# Minibinder variants against RNA polymerase subunit sigma-24

The target was RNA polymerase subunit sigma-24 from Gammaproteobacteria.

Target sequence: MYPLFFSRSQARTFDQLVKPHLRGLYRFAHRLTGNPADAEDLVQDVMLKLYPRTRELEAVQDLRPWLNRVLYRQFVDRDRKGKRRQEQSVTDTGDIENHQAFLDRYPGEGLGPLADMERGRAGRMVQEALAELPPDQRALLIMYDVEGWEQQAIAEVLEVAPGTIKSRLHRCRQKLREQLARRMEP

Starting binder sequence: PKPDDDGPGADERARERAAEIFEEIYRRSGGNPPRMLNLFAEFAQELRREYAKRDRLRILLHLIELLRPYMSGILKVFLRVYQRKFQEALAER

Co-folded model of the target and the binder:
């Protein structure tokens, strides 16, 4: 196996493994960061980190939770380093247009329930409320209540015991309800 | 806006109005749950111009019950927060 040929084969293998998941990774990144540019940067950083580990990816039984764990860890690391949140709302018309254009560059199905809401008042309220939550609570709610992930897979992404997901979700939903209630008038 | 009508049949009139609004929401959304919820939020604001507080809240509570079967996940959480807010506001009287 020649170094140059192996490198080309590695690139093709990496693309085949990751391409089906790119749209979902961007969607998760966008909901975590609240910003199309930050989401794109996050996904790009993850891809650069994972490319040298292509052989490890080949051995993974279920790439979806595995890739999203790497993305989540990268997000937490960047958030801890003091990145400012530049915008609480993803419902700015420009942000919506940029989000859609980015998704069009990545083939595959990845539109979640909130995609249709993002243009409206309800969607803006939800995104603003999510942005007020700590990263771990935000990610839990996105995966469970927006994306419909199974609890076992969520536990893998967040690196917590699967048996704690229900109690964590109860607390997260309470916080989400409080944030939504602040934005709603009777 | 019309003043509140707390007389007999207030709940039935609110239910009938909610059914009319639900039919409009379903027609305009094509039964798509996220779009239904956005339209709900729009009607919630529009009803402020047409009804006083208590009649508006009665209508919205009935409308939430009609929308509930179509909602799951975070959409259901959203409706539950509105429902509680409206119930508490209506009970203050």
């Amino acid at each position: 196996m020649y170094p140059l040929f192996f490198s080309r084969s590695q690139a093709r293998t990496f693309d085949q493994l990751v391409k089906p998941h790119l749209r979902g990774l961007y969607r998760f990144a966008h909901r975590l960061t609240g910003n199309p540019a930050d989401a794109e940067d996050l996904v790009q950083d993850v891809m650069l980190k994972l490319y040298p580990r292509t052989r490890e990816l080949e051995a993974v039984q279920d790439l979806r939770p595995w890739l999203n764990r790497v993305l989540y860890r990268q997000f937490v690391d960047r958030d801890r380093k003091g990145k400012r949140r530049q915008e609480q709302s993803v419902t700015d018309t420009g942000d919506i247009e940029n989000h859609q254009a980015f998704l069009d560059r990545y083939p595959g199905e990845g539109l979640g329930p909130l995609a249709d809401m993002e243009r409206g008042r309800a969607g803006r309220m939800v995104q603003e409320a999510l942005a007020e939550l700590p990263p771990d609570q935000r990610a839990l709610l996105i995966m469970y209540d927006v994306e419909g992930w199974e609890q076992q897979a969520i536990a893998e992404v967040l690196e917590v015991a699967p048996g704690t997901i229900k109690s964590r979700l109860h607390r997260c939903r309470q916080k989400l309800r409080e944030q939504l209630a602040r934005r709603m008038e009777p | 806006p019309k003043p509140d009508d707390d007389g007999p049949g207030a709940d039935e009139r609110a239910r009938e109005r909610a059914a009319e609004i639900f039919e409009e929401i379903y027609r305009r959304s094509g039964g798509n749950p996220p779009r239904m919820l956005n339209l709900f939020a729009e009607f919630a604001q529009e009803l402020r111009r047409e009804y006083a507080k208590r009649d508006r809240l009665r209508i919205l509570l009935h409308l939430i019950e009609l929308l509930r079967p179509y909602m799951s996940g975070i959409l259901k959480v959203f409706l539950r927060v509105y429902q509680r807010k409206f119930q508490e506001a209506l009970a203050e009287r």

All structures and binding effects described here were predicted by computation rather than measured.

## F to N at position 78

The starting binder served as the current lead, and its F78, in helix 4, lay against target residues A122, M125, V126 and M184. Applied to this binder, the replacement with N was predicted to be highly detrimental to binding. The variant could not be placed reliably on the target. A small polar amide probably could not cover this nonpolar patch as the ring had.

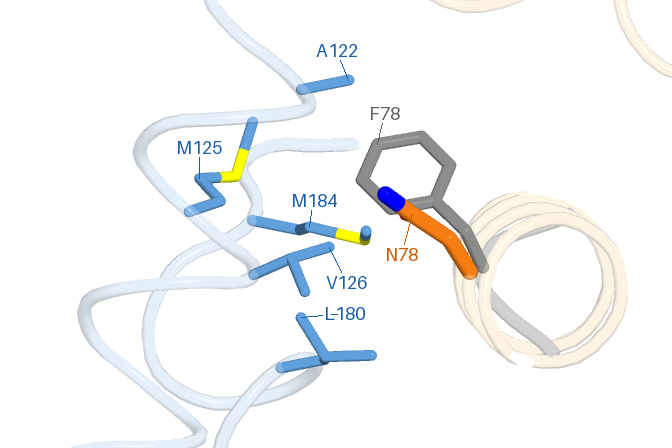
F to N at binder position 78, with the old side chain in gray, the new one in orange and target residues A122, M125, V126, L180 and M184 in blue. Throughout, dashed lines are the polar contacts of just the one model drawn; the text counts only contacts that most of the models share.

## P to S at position 34 and A to F at position 89

Binder P34, in helix 2, touched target D116 and M117, while binder A89, in helix 4, touched target P186. When placed in the current lead, the pair shifted predicted binding unfavorably. No dependable complex emerged. Losing the rigid proline or crowding the target with a new ring could each have contributed, but their effects were not separated.

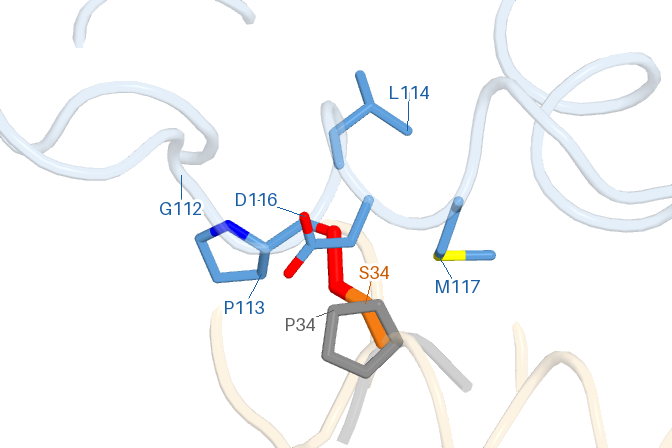
P to S at position 34, near target P113, L114, D116 and M117.

## V to M at position 81

Binder V81, in helix 4, sat among target R177, L180, A181 and M184. Judged against the current lead, M conferred greatly diminished binding in the prediction. Its contacts were uncertain, but the longer side chain may have overfilled a space suited to valine.

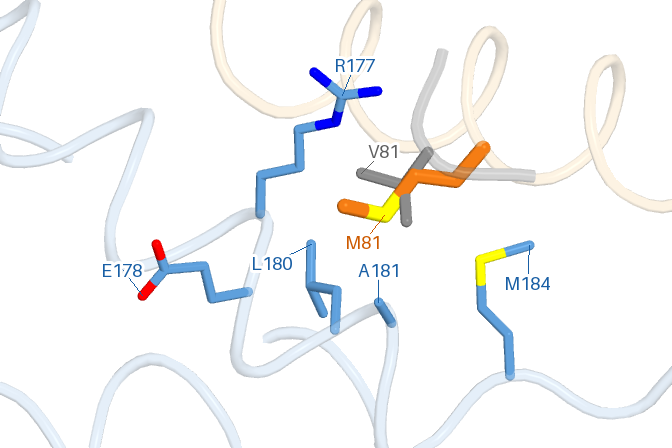
V to M at position 81, with target R177, L180, A181 and M184.

## R to Q at position 48

Binder R48, in helix 2, hydrogen-bonded to the backbone of P186, at the end of the target chain. Modelled binding after the replacement with Q was worse than that of the current lead, and the bound arrangement was unclear. Glutamine can still donate hydrogen bonds, so its shorter reach or lack of charge may have mattered.

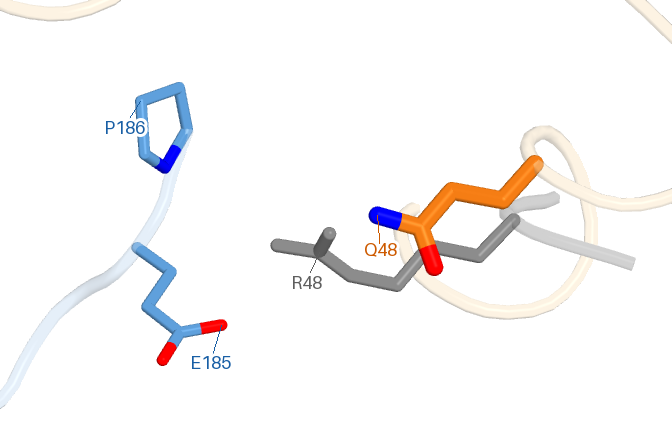
R to Q at position 48, beside target E185 and P186.

## R to Y at position 48

This variant put an aromatic ring in place of the same arginine, which had reached the backbone of target P186. In terms of predicted binding, Y made the binder far inferior to the current lead. No trustworthy placement was found. A stiff, uncharged ring was presumably a poor substitute for a flexible cation near the target's acidic E185.

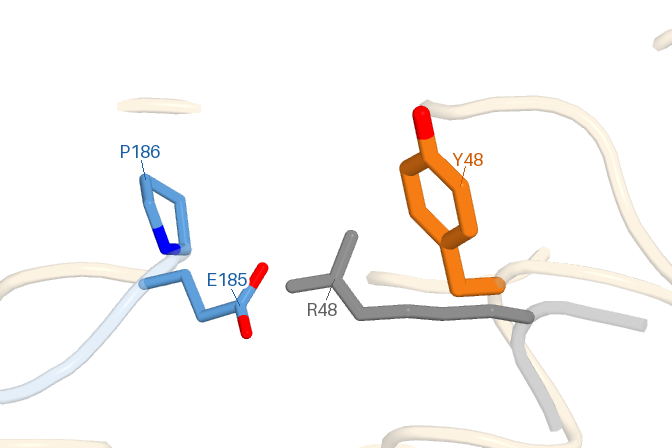
R to Y at position 48, with target E185 and P186.

## F to H at position 78 and K to L at position 85

Binder F78 covered the nonpolar patch around target M125 and V126. Two turns along helix 4, K85 touched target A181 and hydrogen-bonded to the backbone of target M184. Together, the replacements seemed to diminish computed affinity, and the new contacts could not be established. Histidine is more polar than phenylalanine, and leucine has no side-chain hydrogen-bond donor, so either could have been responsible.

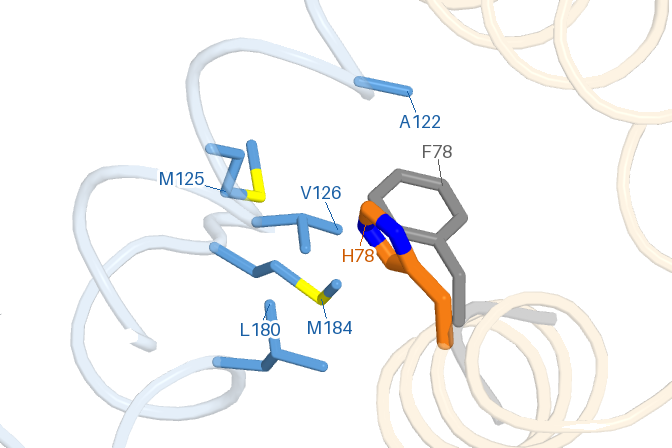
F to H at position 78, among target A122, M125, V126, L180 and M184.

## N to M at position 38 and R to V at position 48

In helix 2, binder N38 rested against target G120 and hydrogen-bonded to the backbone of target A122, while binder R48 bonded to that of target P186. Applied together, the replacements were predicted to be very detrimental to binding. The model gave no clear binding mode. Both new side chains lacked hydrogen-bond donors, a plausible cost that could not be divided between them.

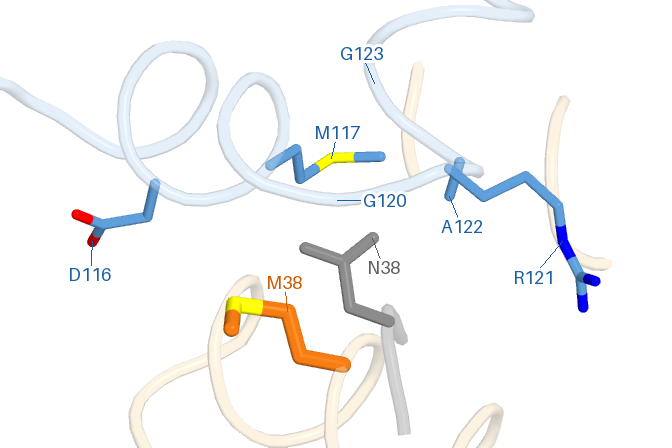
N to M at position 38, near target D116, M117 and G120 through G123.

## G to S at position 73

Binder G73, in the loop before helix 4, only grazed target D145. When placed in the current lead, S shifted predicted binding sharply for the worse and left the complex poorly defined. So faint a contact did not explain the result. Glycine can adopt backbone angles that strain other residues, and the loop may have needed that freedom.

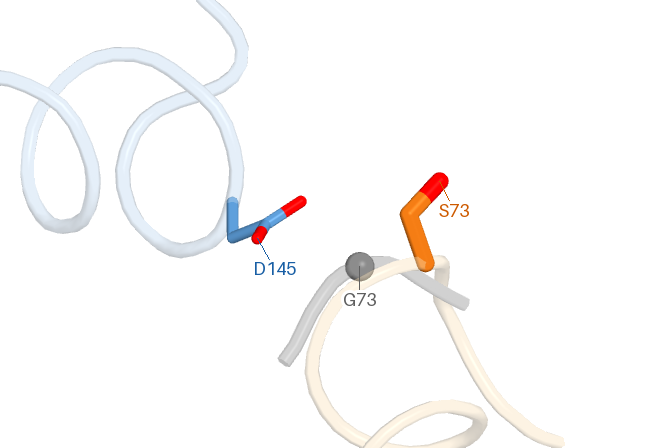
G to S at position 73, near target D145, with the variant laid onto the current lead's pose.

## R to K at position 56 and I to L at position 74

Binder R56, in helix 3, hydrogen-bonded to the backbone of target P186. Binder I74, in helix 4, nestled among target L114, V126, D145, V146 and L176, sharing a backbone hydrogen bond with D145. Judged against the current lead, the pair conferred diminished predicted binding. No reliable structure showed which replacement mattered. Both preserved chemical class, suggesting that reach or shape counted at one position at least.

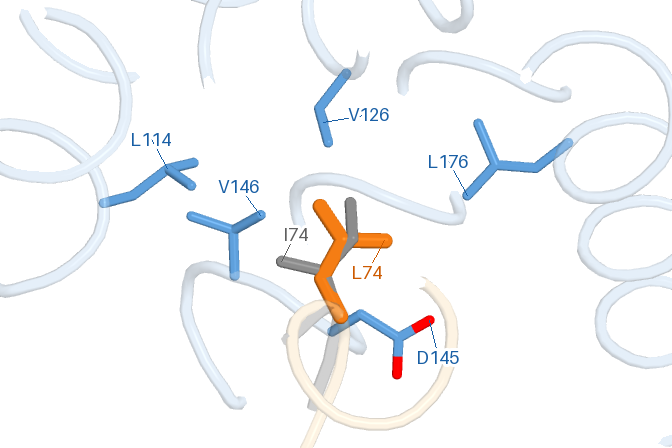
I to L at position 74, with target L114, V126, D145, V146 and L176.

## R to L at position 48

Here leucine replaced the binder arginine that bonded to the backbone of target P186. Binding after this replacement was predicted to be much worse than that of the current lead. The variant's position on the target was unresolved. As with tyrosine, a largely nonpolar side chain appeared ill suited to the target's polar chain end.

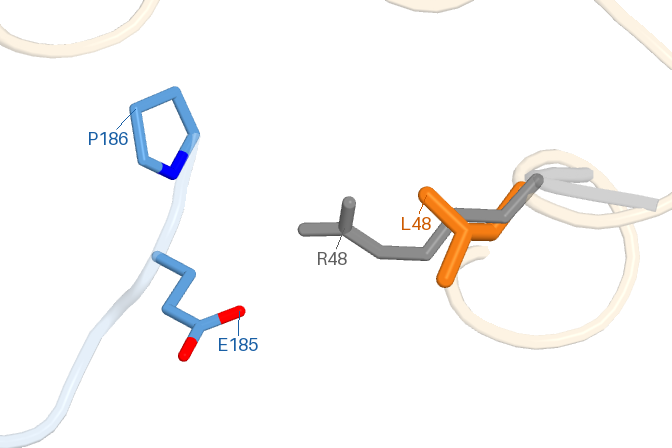
R to L at position 48, beside target E185 and P186, with the variant superimposed on the current lead's pose.

## G to L at position 73

This variant added a branched side chain to the binder's loop, where glycine had brushed target D145. In terms of expected binding, L made the binder inferior to the current lead. Its contacts could not be assigned. Since the smaller serine had cost more, the loss of glycine's flexibility was a likelier explanation than bulk alone.

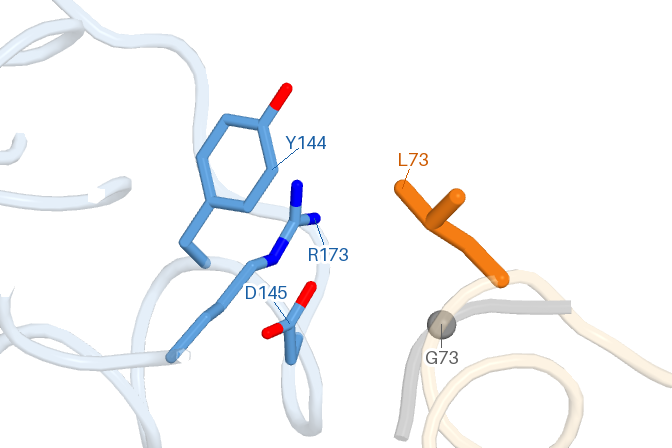
G to L at position 73, near target Y144, D145 and R173, with the variant overlaid on the current lead's pose.

## R to W at position 48

Tryptophan brought a large ring system to the site of binder R48 and its hydrogen bond to target P186. The replacement seemed to diminish predicted affinity severely. No convincing complex was obtained. Tryptophan has a hydrogen-bond donor, but this apparently could not make up for its bulk, rigidity or lack of charge.

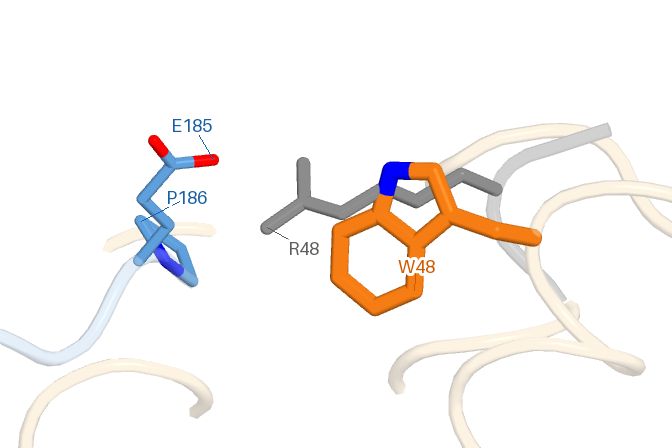
R to W at position 48, next to target E185 and P186.

## L to V at position 57 and L to S at position 75

Binder L57, in helix 3, made only glancing contact with target P186, and binder L75, in helix 4, leaned on target M117. Applied to this binder, the pair was predicted to be beneficial for binding, and the variant became the current lead.

Neither V57 nor S75 touched the target consistently. Elsewhere, binder N38 gained a hydrogen bond to the backbone of target G123, while binder I74 reached target L130 and lost its backbone bond with target D145. The smaller side chains may have let the helices settle differently, although neither replacement could be credited alone.

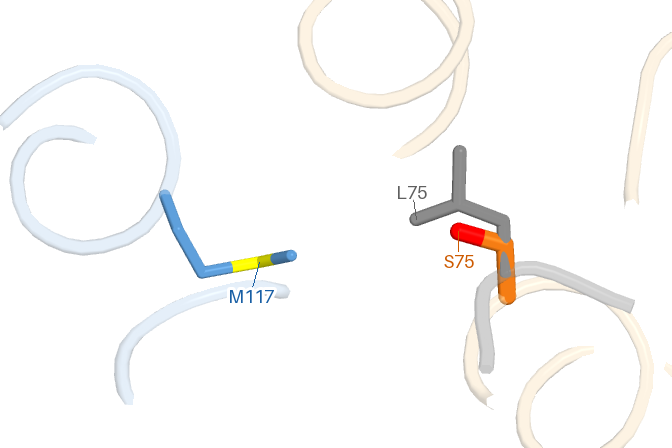
L to S at position 75, beside target M117.

## V to D at position 77

In the current lead, now carrying V57 and S75, V77 of helix 4 touched target L176. When placed in this binder, D shifted computed binding favorably, and it was carried forward.

D77 formed salt bridges with target R173 and R177 and also lay against the latter. Binder I74 lost its contacts with target L130 and V146. Pairing a carboxylate with arginines on successive turns of the target helix probably outweighed the lost nonpolar packing.

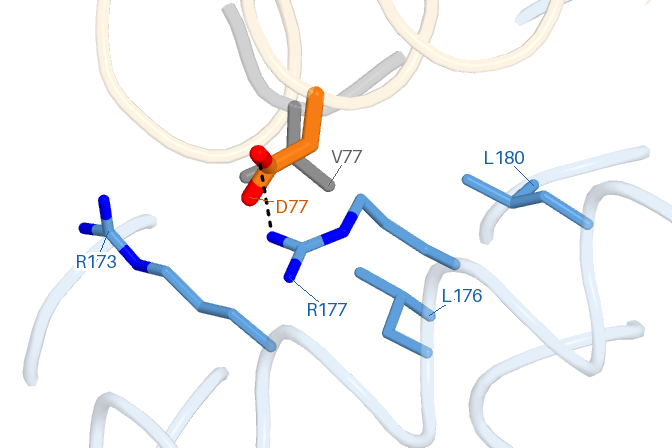
V to D at position 77, with target R173, L176, R177 and L180.

## R to K at position 48

With D77 in place, binder R48 hydrogen-bonded to the backbones of target E185 and P186. Judged against the current lead, K conferred essentially no change in predicted binding, and R48 was retained.

K48 had no persistent target contact. Binder K85 lost its bond to the backbone of target M184, and binder D77 came near the like-charged target D145. The tolerance for lysine suggested that a flexible, positive side chain mattered more than the particular hydrogen bonds, although the uncharged replacements had been tested in a different background.

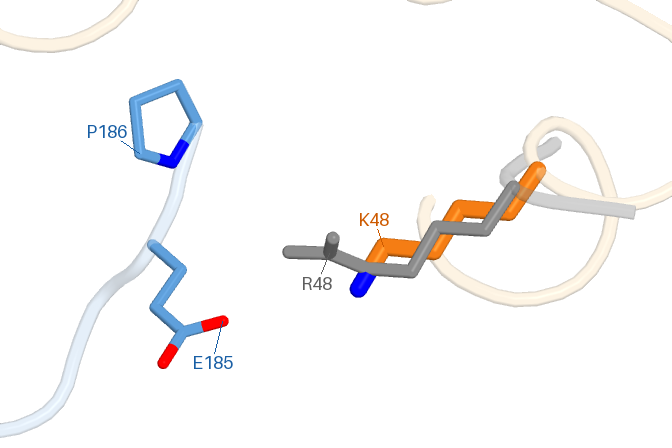
R to K at position 48, near target E185 and P186.

## V to I at position 81

This replacement added one carbon to binder V81, which was surrounded by target R177, L180, A181 and M184. Modelled binding afterward was far worse than that of the current lead, so valine stayed.

I81 kept the same neighbors, but binder A41, K53 and F78 lost contact with target A122, P186 and V126, respectively. The extra bulk may have wedged the surfaces apart, which would also fit the result for methionine.

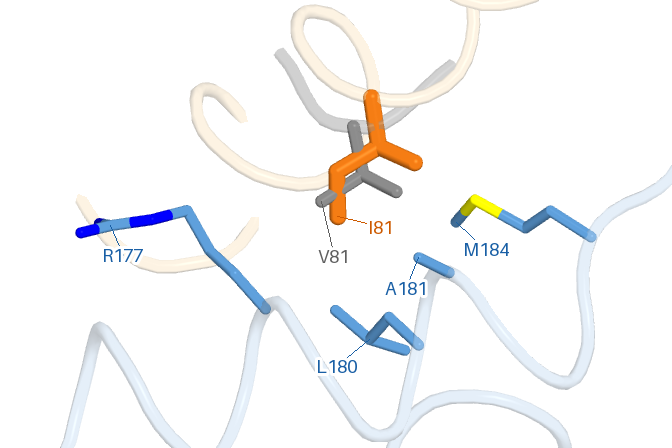
V to I at position 81, among target R177, L180, A181 and M184.

## F to A at position 86

The ring of binder F86, in helix 4, rested on target P186. In terms of predicted binding, A made the binder superior to the current lead, and the replacement was kept.

A86 still touched target P186. That proline gained contacts with binder Y82 and K85 and lost those with binder K53 and A89. Removing the ring probably made room for the target's tail to lie closer to this stretch of helix 4.

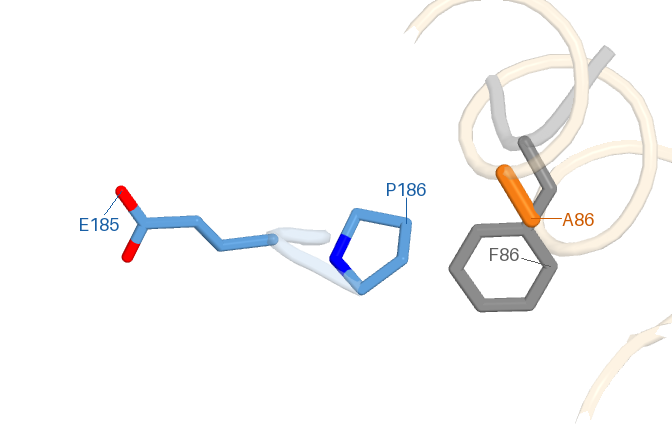
F to A at position 86, beside target E185 and P186.

## The binder with V57, S75, D77 and A86

The best design overall combined L to V at position 57, L to S at position 75, V to D at position 77 and F to A at position 86. Its predicted binding was far better than that of the starting binder, and its interface was modelled with confidence.

Final binder sequence: PKPDDDGPGADERARERAAEIFEEIYRRSGGNPPRMLNLFAEFAQELRREYAKRDRVRILLHLIELLRPYMSGISKDFLRVYQRKAQEALAER

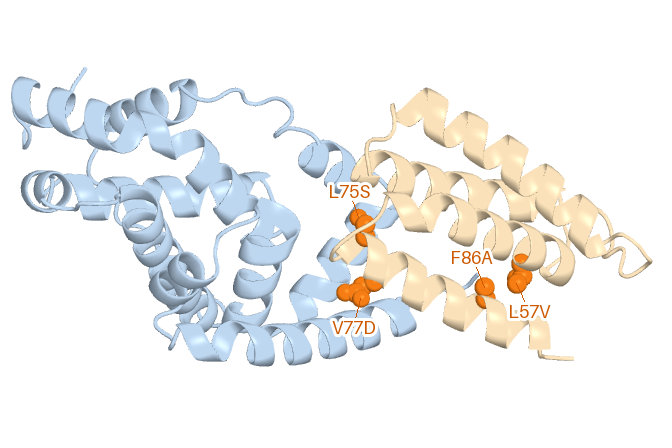
The whole final complex, with the target in pale blue, the binder in pale orange and side chains that differ from the start as orange spheres.

## What the predictions favored

The predictions favored a closely fitted nonpolar face on binder helix 4. It placed I74 against target V126 and L176, the F78 ring over target A122, M125, V126 and M184, and a compact V81 beside target L180 and A181. They also favored an acidic side chain at binder position 77, facing target R173 and R177, and a small one at position 86, next to target P186. Smaller residues at positions 57 and 75 were favored as a pair.

Polar contacts surrounded this core. In the final model, binder N38 hydrogen-bonded to the target backbone between D116 and G123, binder R35 formed a salt bridge with target D116, and binder R48 and R56 reached the backbone of the target's tail.

The predictions argued against a small polar residue at binder position 78, side chains larger than valine at 81, uncharged residues at 48 and the loss of glycine at 73. Replacements at positions 34, 38, 56, 74, 85 and 89 were tested only in pairs that fared worse, so the individual needs of those positions remained uncertain.